# Designing a minibinder for ribosomal RNA large subunit methyltransferase H

The target is ribosomal RNA large subunit methyltransferase H from Acidobacteriota.

Target sequence: MKIQLLSVGKPKDVEAGRLHDRYAERVRQLGVPWDCRWVPEERLGSKYSDAHVRQREARSLLATLDARDRVIALHPAGTLRDTEQLARELPGWCRPRGVFVIGGPTGLHDDVLERSHLVWSLSPLTFPHELARVVLAEQLYRALSLQRGLPYHKA

Starting binder: GDDDDDALAEELFRLALRLLESNDPLAEELVRLMARLMRRRIRSRRGRRRFRRAFRRAARAARRS

A model of the two together, with the target as the first chain:
Amino acid sequence: MKIQLLSVGKPKDVEAGRLHDRYAERVRQLGVPWDCRWVPEERLGSKYSDAHVRQREARSLLATLDARDRVIALHPAGTLRDTEQLARELPGWCRPRGVFVIGGPTGLHDDVLERSHLVWSLSPLTFPHELARVVLAEQLYRALSLQRGLPYHKA
Amino acid sequence: GDDDDDALAEELFRLALRLLESNDPLAEELVRLMARLMRRRIRSRRGRRRFRRAFRRAARAARRS
Repeated sequence: MKIQLLSVGKPKDVEAGRLHDRYAERVRQLGVPWDCRWVPEERLGSKYSDAHVRQREARSLLATLDARDRVIALHPAGTLRDTEQLARELPGWCRPRGVFVIGGPTGLHDDVLERSHLVWSLSPLTFPHELARVVLAEQLYRALSLQRGLPYHKA
Repeated sequence: GDDDDDALAEELFRLALRLLESNDPLAEELVRLMARLMRRRIRSRRGRRRFRRAFRRAARAARRS
């Protein structure tokens, strides 16, 4: 079981980064490898469509993947899971490695969604990318805590 | 519109409550980060007031062990 967070755009908010790292370290302390990777955000100016931006970002994202990776695309229109469902499903998502993909401001191209094992929604809310990274880390830690019988999650 | 901002504030409140269920100091930091990064998405004065109230309620709940 391994986790990679793959995102469009370099993380820049110091507070968000620090908080993300605190949750990620907790996941590692449970024996689950966690690493982060990012690809450049495409900024092509006003004469290029959002669809074109998404396509270029998808090319970059897909180029980082191994054929055996299980890809989880994060998208507000994806399926929701409560903590118990997530705890049950997460091991299967991450064998051999689960790659959680967060798109840029224009969203994710269909090529990424088609490559994905599933499309998951953290919340009905549309988060800024740096917040989505932290919420993801907390939700995965919460699910793993429940799976391990730790007293973090309260029903 | 104002209705969109009210819906956003309510969803943020529900998420904050879920995060704070753990009684973990990191959860308070996450809720504060969420408030900072989401504030620009809530445009109406009514929505912002509801969000601040929700945040205070969630913070009080977190301080009870």

All structures here, and all gains, losses and ties, are computed estimates rather than measurements.

## Trial 1: A27F, L33F, R36H

What happens with aromatic rings at three sites in the binder's second helix? A27 makes a backbone hydrogen bond with target Y23, L33 packs against target E15, A16, L19 and V134, and R36 forms salt bridges with target D13 and E15.

The variant scores far below the parent sequence, the best design so far, and has no reliable binding pose. Crowding and lost charge pairing are both plausible causes.

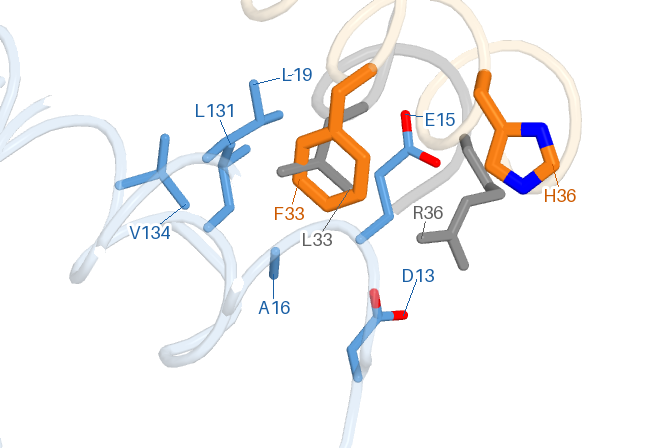
L33F and R36H near target D13, E15, A16 and V134, with old side chains gray, new ones orange and target residues blue. Each close-up shows one of several predicted models, with close polar atoms joined by dashes; only those that persist from model to model count as bonds in the text.

## Trial 2: S22I

Does the first helix benefit from isoleucine where S22 rests against target Y152?

The mutation is predicted to be harmless but no improvement, so the parent sequence stays. I22 reaches target R142 as well as Y152, but binder L12 loses target L125 and binder L19 loses its backbone hydrogen bond with R142. These changes may cancel out.

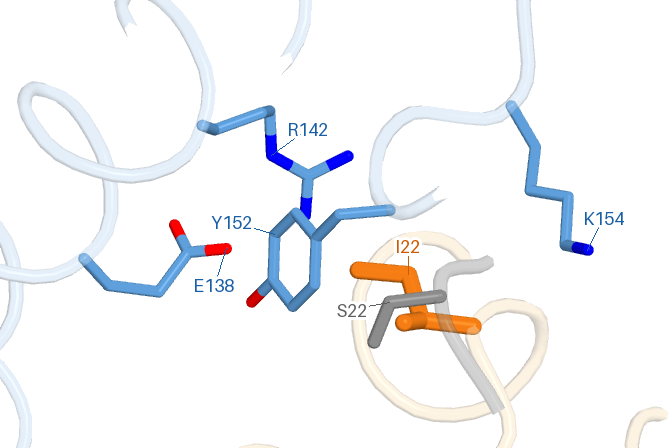
S22I beside target R142 and Y152.

## Trial 3: L8I, R18W, D24W

How do two tryptophans and an isoleucine fare? Binder L8 grazes target L125, R18 hydrogen-bonds with target Q139 and R142, and D24, in the loop, pairs with target R26 and touches Y152.

Together they are predicted to be very harmful, leaving no credible pose. The tryptophans may be too bulky, and W24 cannot form a salt bridge, but the individual effects are unknown.

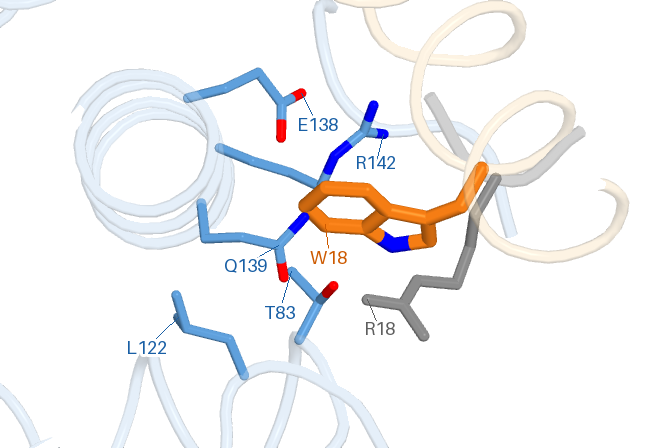
R18W, laid onto the parent's pose, near target T83, Q139 and R142.

## Trial 4: D24E, L26A

What follows from lengthening the loop's acid and shortening a nearby leucine? Binder D24 pairs with target R26, while L26 packs against target L19, R22, Y23 and R26.

This variant is expected to be a weaker binder than the parent sequence. E24 keeps the salt bridge, but A26 only brushes those four residues, and binder A27 loses its hydrogen bond with target Y23. Lost packing at position 26 is the likelier cause.

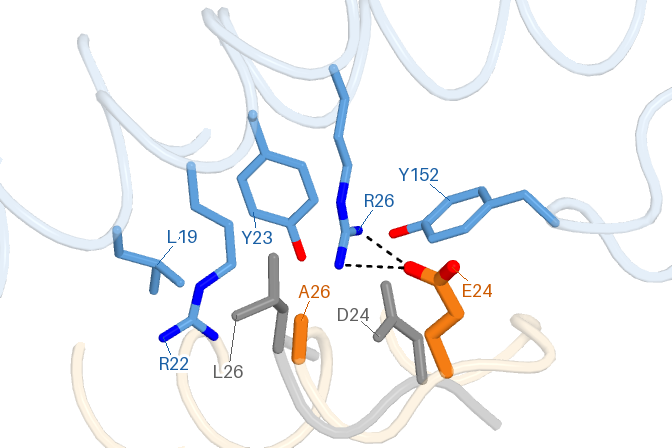
L26A and D24E with target L19, R22, Y23, R26 and Y152.

## Trial 5: R36E

What does charge reversal do at binder R36, the partner of target D13 and E15?

R36E is predicted to be harmful. The glutamate makes no lasting target contact, and binder L30 and L33 lose some of their hydrophobic partners. This acidic patch probably favors a positive side chain and repels a negative one.

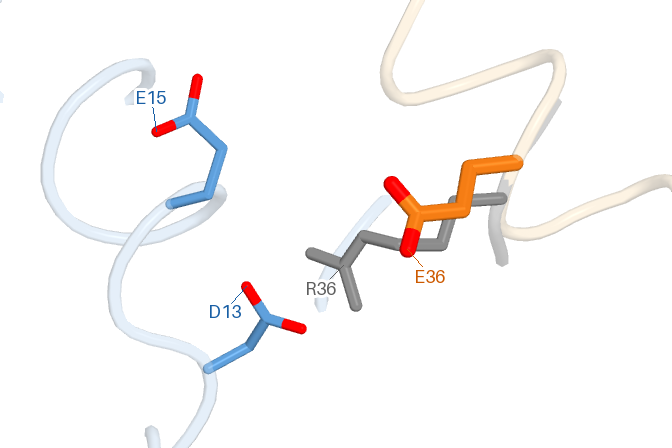
R36E near target D13 and E15.

## Trial 6: L19Q, E29D, L37I

What comes of a polar swap alongside two conservative ones? Binder L19 packs against target E138, with a backbone hydrogen bond to R142. Binder E29 touches target L19, and binder L37 touches target L131.

The combination scores below the parent sequence. Q19 hydrogen-bonds with E138, D29 gains a salt bridge with target R22, and I37 adds target P128, while binder S22 and A27 lose contacts. New polar bonds may not repay the lost packing and the cost of shedding water.

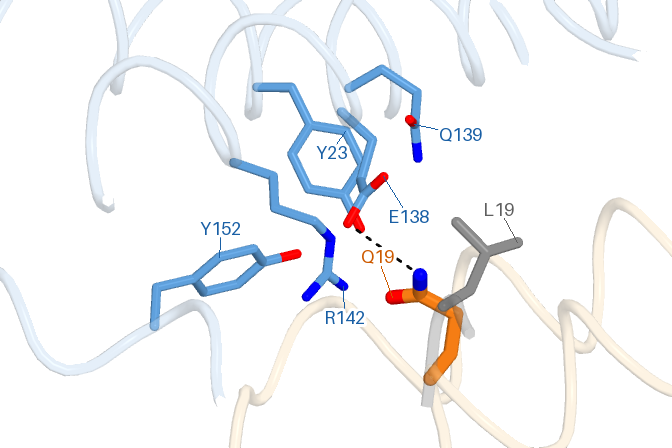
L19Q near target E138, Q139 and R142.

## Trial 7: R18K, L26F

Do these positions accept other residues of the same class? Binder R18 hydrogen-bonds with target Q139 and R142, and L26 lies against target L19, R22, Y23 and R26.

A much weaker binder is expected, and no dependable pose emerges. Lysine offers fewer hydrogen bonds than arginine, and phenylalanine may overfill the leucine's space. Either could be responsible.

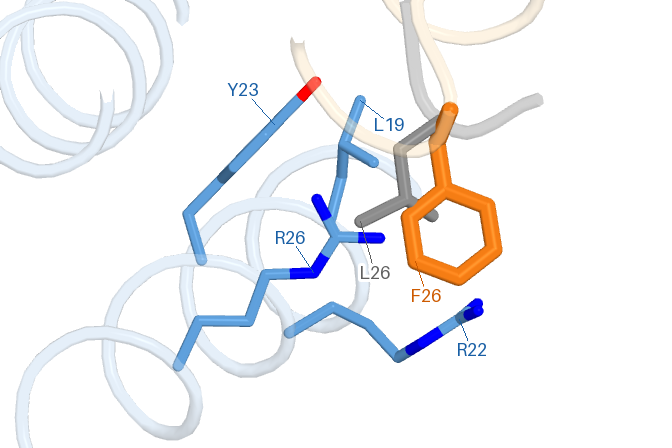
L26F, laid onto the parent's pose, with target L19, R22, Y23 and R26.

## Trial 8: L19Y, N23E, D24W

What is the effect of remodelling the loop and the helix just before it? Binder L19 contacts target E138 and R142, N23 touches target K154, and D24 contacts target R26 and Y152.

The result scores far below the parent sequence, with no convincing placement on the target. D24W also appeared in trial 3, which makes it a suspect, though it is never tested alone.

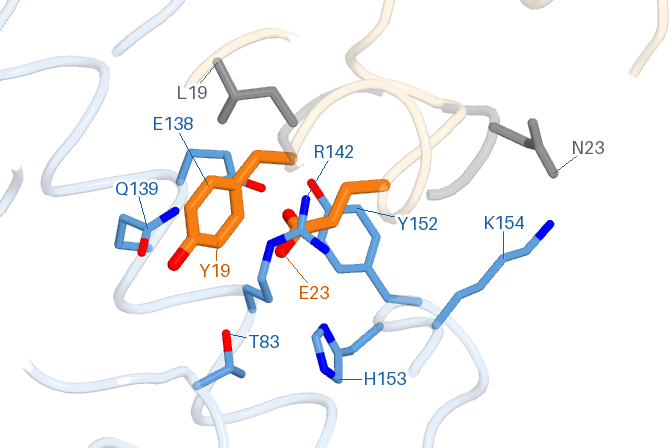
L19Y and N23E, laid onto the parent's pose, near target E138, R142 and K154.

## Trial 9: E29D, R36H

How does the second helix respond to two shorter side chains? Binder E29 touches target L19, and R36 pairs with target D13 and E15.

The pair is predicted to be harmful. D29 finds a salt bridge with target R18, but H36, probably uncharged, makes no stable contact. As in trial 5, losing the arginine's salt bridges is the likely cost.

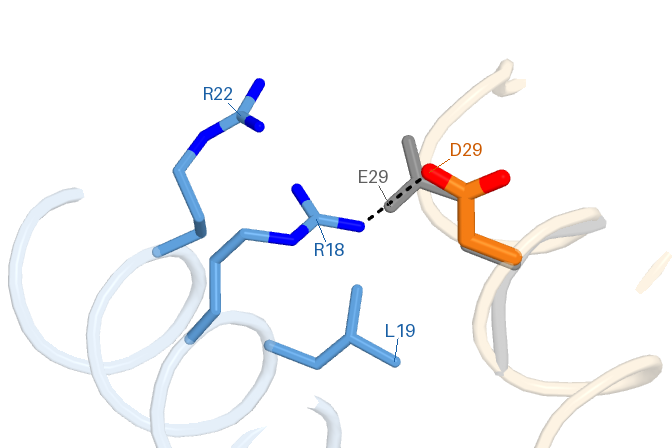
E29D near target R18, L19 and R22.

## Trial 10: L30K

Can lysine replace binder L30, which sits among target L19, V134, V135 and E138?

This single mutation is expected to give a far weaker binder, with no trustworthy pose. Although E138 is acidic, the site is mostly hydrophobic, and burying a charge there is probably costly.

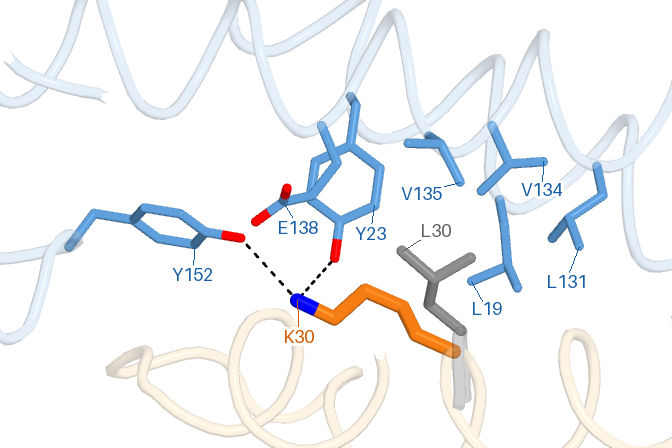
L30K among target L19, V134, V135 and E138.

## Trial 11: E11S, L30Y, R36F

What about tyrosine in that site, with two further mutations? Binder L30 contacts target L19, V134, V135 and E138, E11 leans on target L125, and R36 pairs with target D13 and E15.

The variant scores far below the parent sequence, and its position on the target is unresolved. Tyrosine may be too large or polar here, but removing R36 could also contribute.

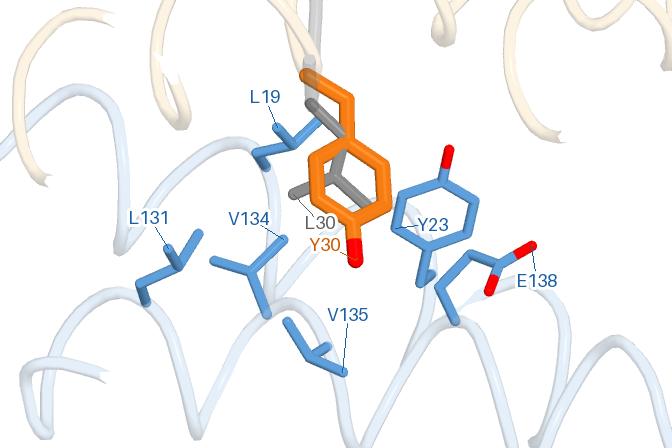
L30Y among target L19, Y23, V134 and V135.

## Trial 12: R18Y

How does tyrosine compare with binder R18, which hydrogen-bonds with target Q139 and the R142 backbone contact?

R18Y is predicted to be helpful, and this variant becomes the parent sequence. Y18 hydrogen-bonds with target T83 and packs against R142. It probably gains by placing a neutral ring, instead of another positive charge, beside that arginine. The earlier tryptophan and lysine variants lacked its hydroxyl, though both carried other mutations.

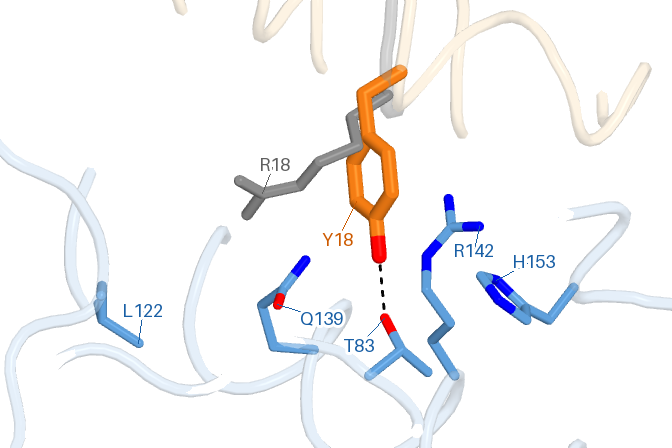
R18Y near target T83, Q139 and R142.

## Trial 13: L33P

What does proline do at binder L33, which now packs against target E15, A16, L131 and V134?

L33P scores far below the parent sequence, and the model cannot dock it with confidence. Proline lacks the backbone NH that a helix needs, so it probably distorts the second helix while also removing the leucine's packing.

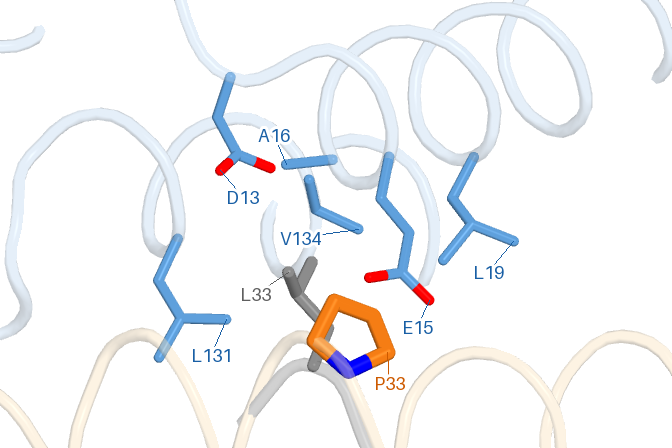
L33P near target E15, A16, L131 and V134.

## Trial 14: L19F, S22T

How do two larger side chains fare in the first helix? Binder L19 packs against target E138, and S22 against target Y152.

The variant is expected to be a stronger binder, and both mutations are carried forward. F19 adds target V135, T22 keeps Y152, and binder Y18 gains hydrogen bonds with target Q139 and R142. The ring may fill a nonpolar space that suits glutamine and tyrosine less well, although none of these mutations is tested alone.

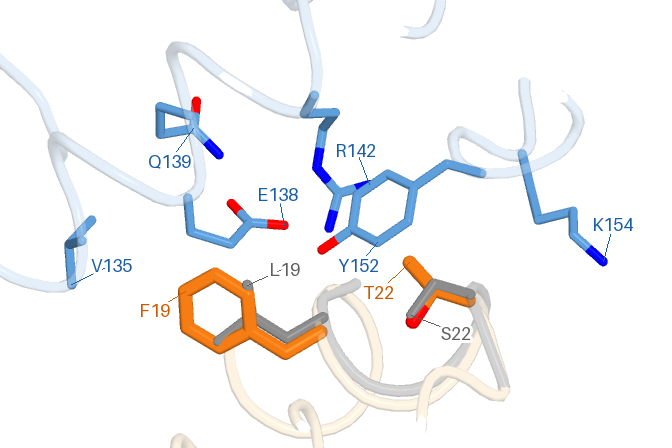
L19F and S22T near target V135, E138, R142 and Y152.

## Trial 15: A9V, E21S, M34L

What happens when mutations are spread across both helices? Binder A9 has no regular target contact, E21 touches target K154, and M34 packs against target L131.

The new sequence scores above its parent and replaces it. V9 still has no steady partner, S21 only skims target R142 and K154, and L34 lightly touches target F127 and L131. These contacts do not explain the gain.

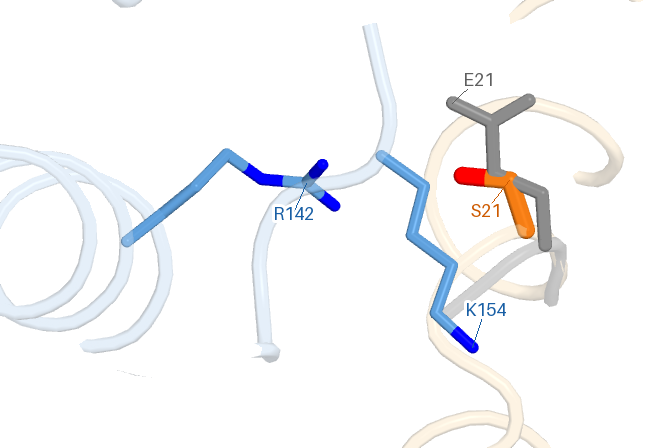
E21S near target R142 and K154.

## Trial 16: E11D, A27V, L34K

How much do these lighter contacts matter? Binder E11 rests on target L125, A27 grazes target Y23, and L34 brushes target F127 and L131.

The three mutations are predicted to be strongly harmful, and no reliable pose remains. K34 brings a charge to a hydrophobic patch and V27 may crowd Y23, but their effects cannot be separated.

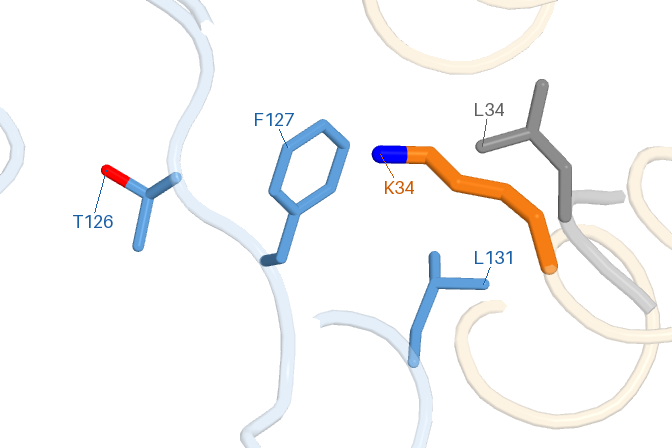
L34K near target T126, F127 and L131.

## The final design

The best design comes from trial 15 and carries A9V, R18Y, L19F, E21S, S22T and M34L. It scores far above the starting binder, with a confidently predicted interface.

Final binder: GDDDDDALVEELFRLALYFLSTNDPLAEELVRLLARLMRRRIRSRRGRRRFRRAFRRAARAARRS

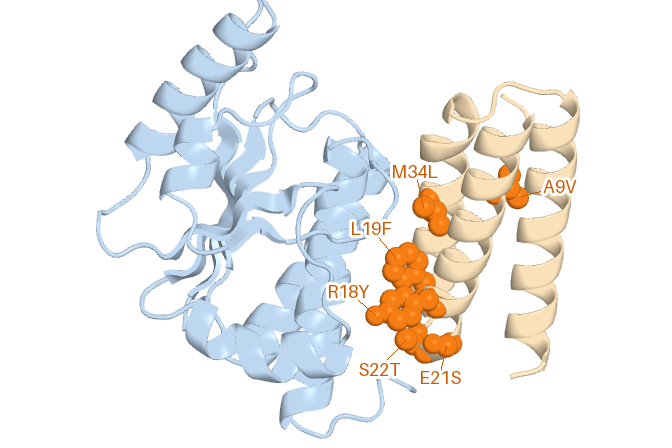
The final complex, with the target pale blue, the binder pale orange and side chains that differ from the start as orange spheres.

## What this target wants from a binder

The predictions favor a hydrophobic core of medium-sized side chains. Binder L26, L30 and L33 cover the surface around target L19, Y23 and V134, while binder L37 and M38 meet target L131. In the first helix, binder L12 and L15 cover target L125 and F127.

That helix also favors tyrosine at position 18, for packing and hydrogen bonds around target T83, Q139 and R142. The best design pairs it with phenylalanine at 19, against target V135 and E138, and threonine at 22, against target Y152. At the edges, the predictions favor arginine at binder position 36 for target D13 and E15, and an acid at 24 for target R26.

The clearest things to avoid are lysine at binder position 30, proline at 33 and an acid at 36. Tryptophan at 24, alanine or phenylalanine at 26, and lysine at 34 also look unfavorable, though only on evidence from combined mutations.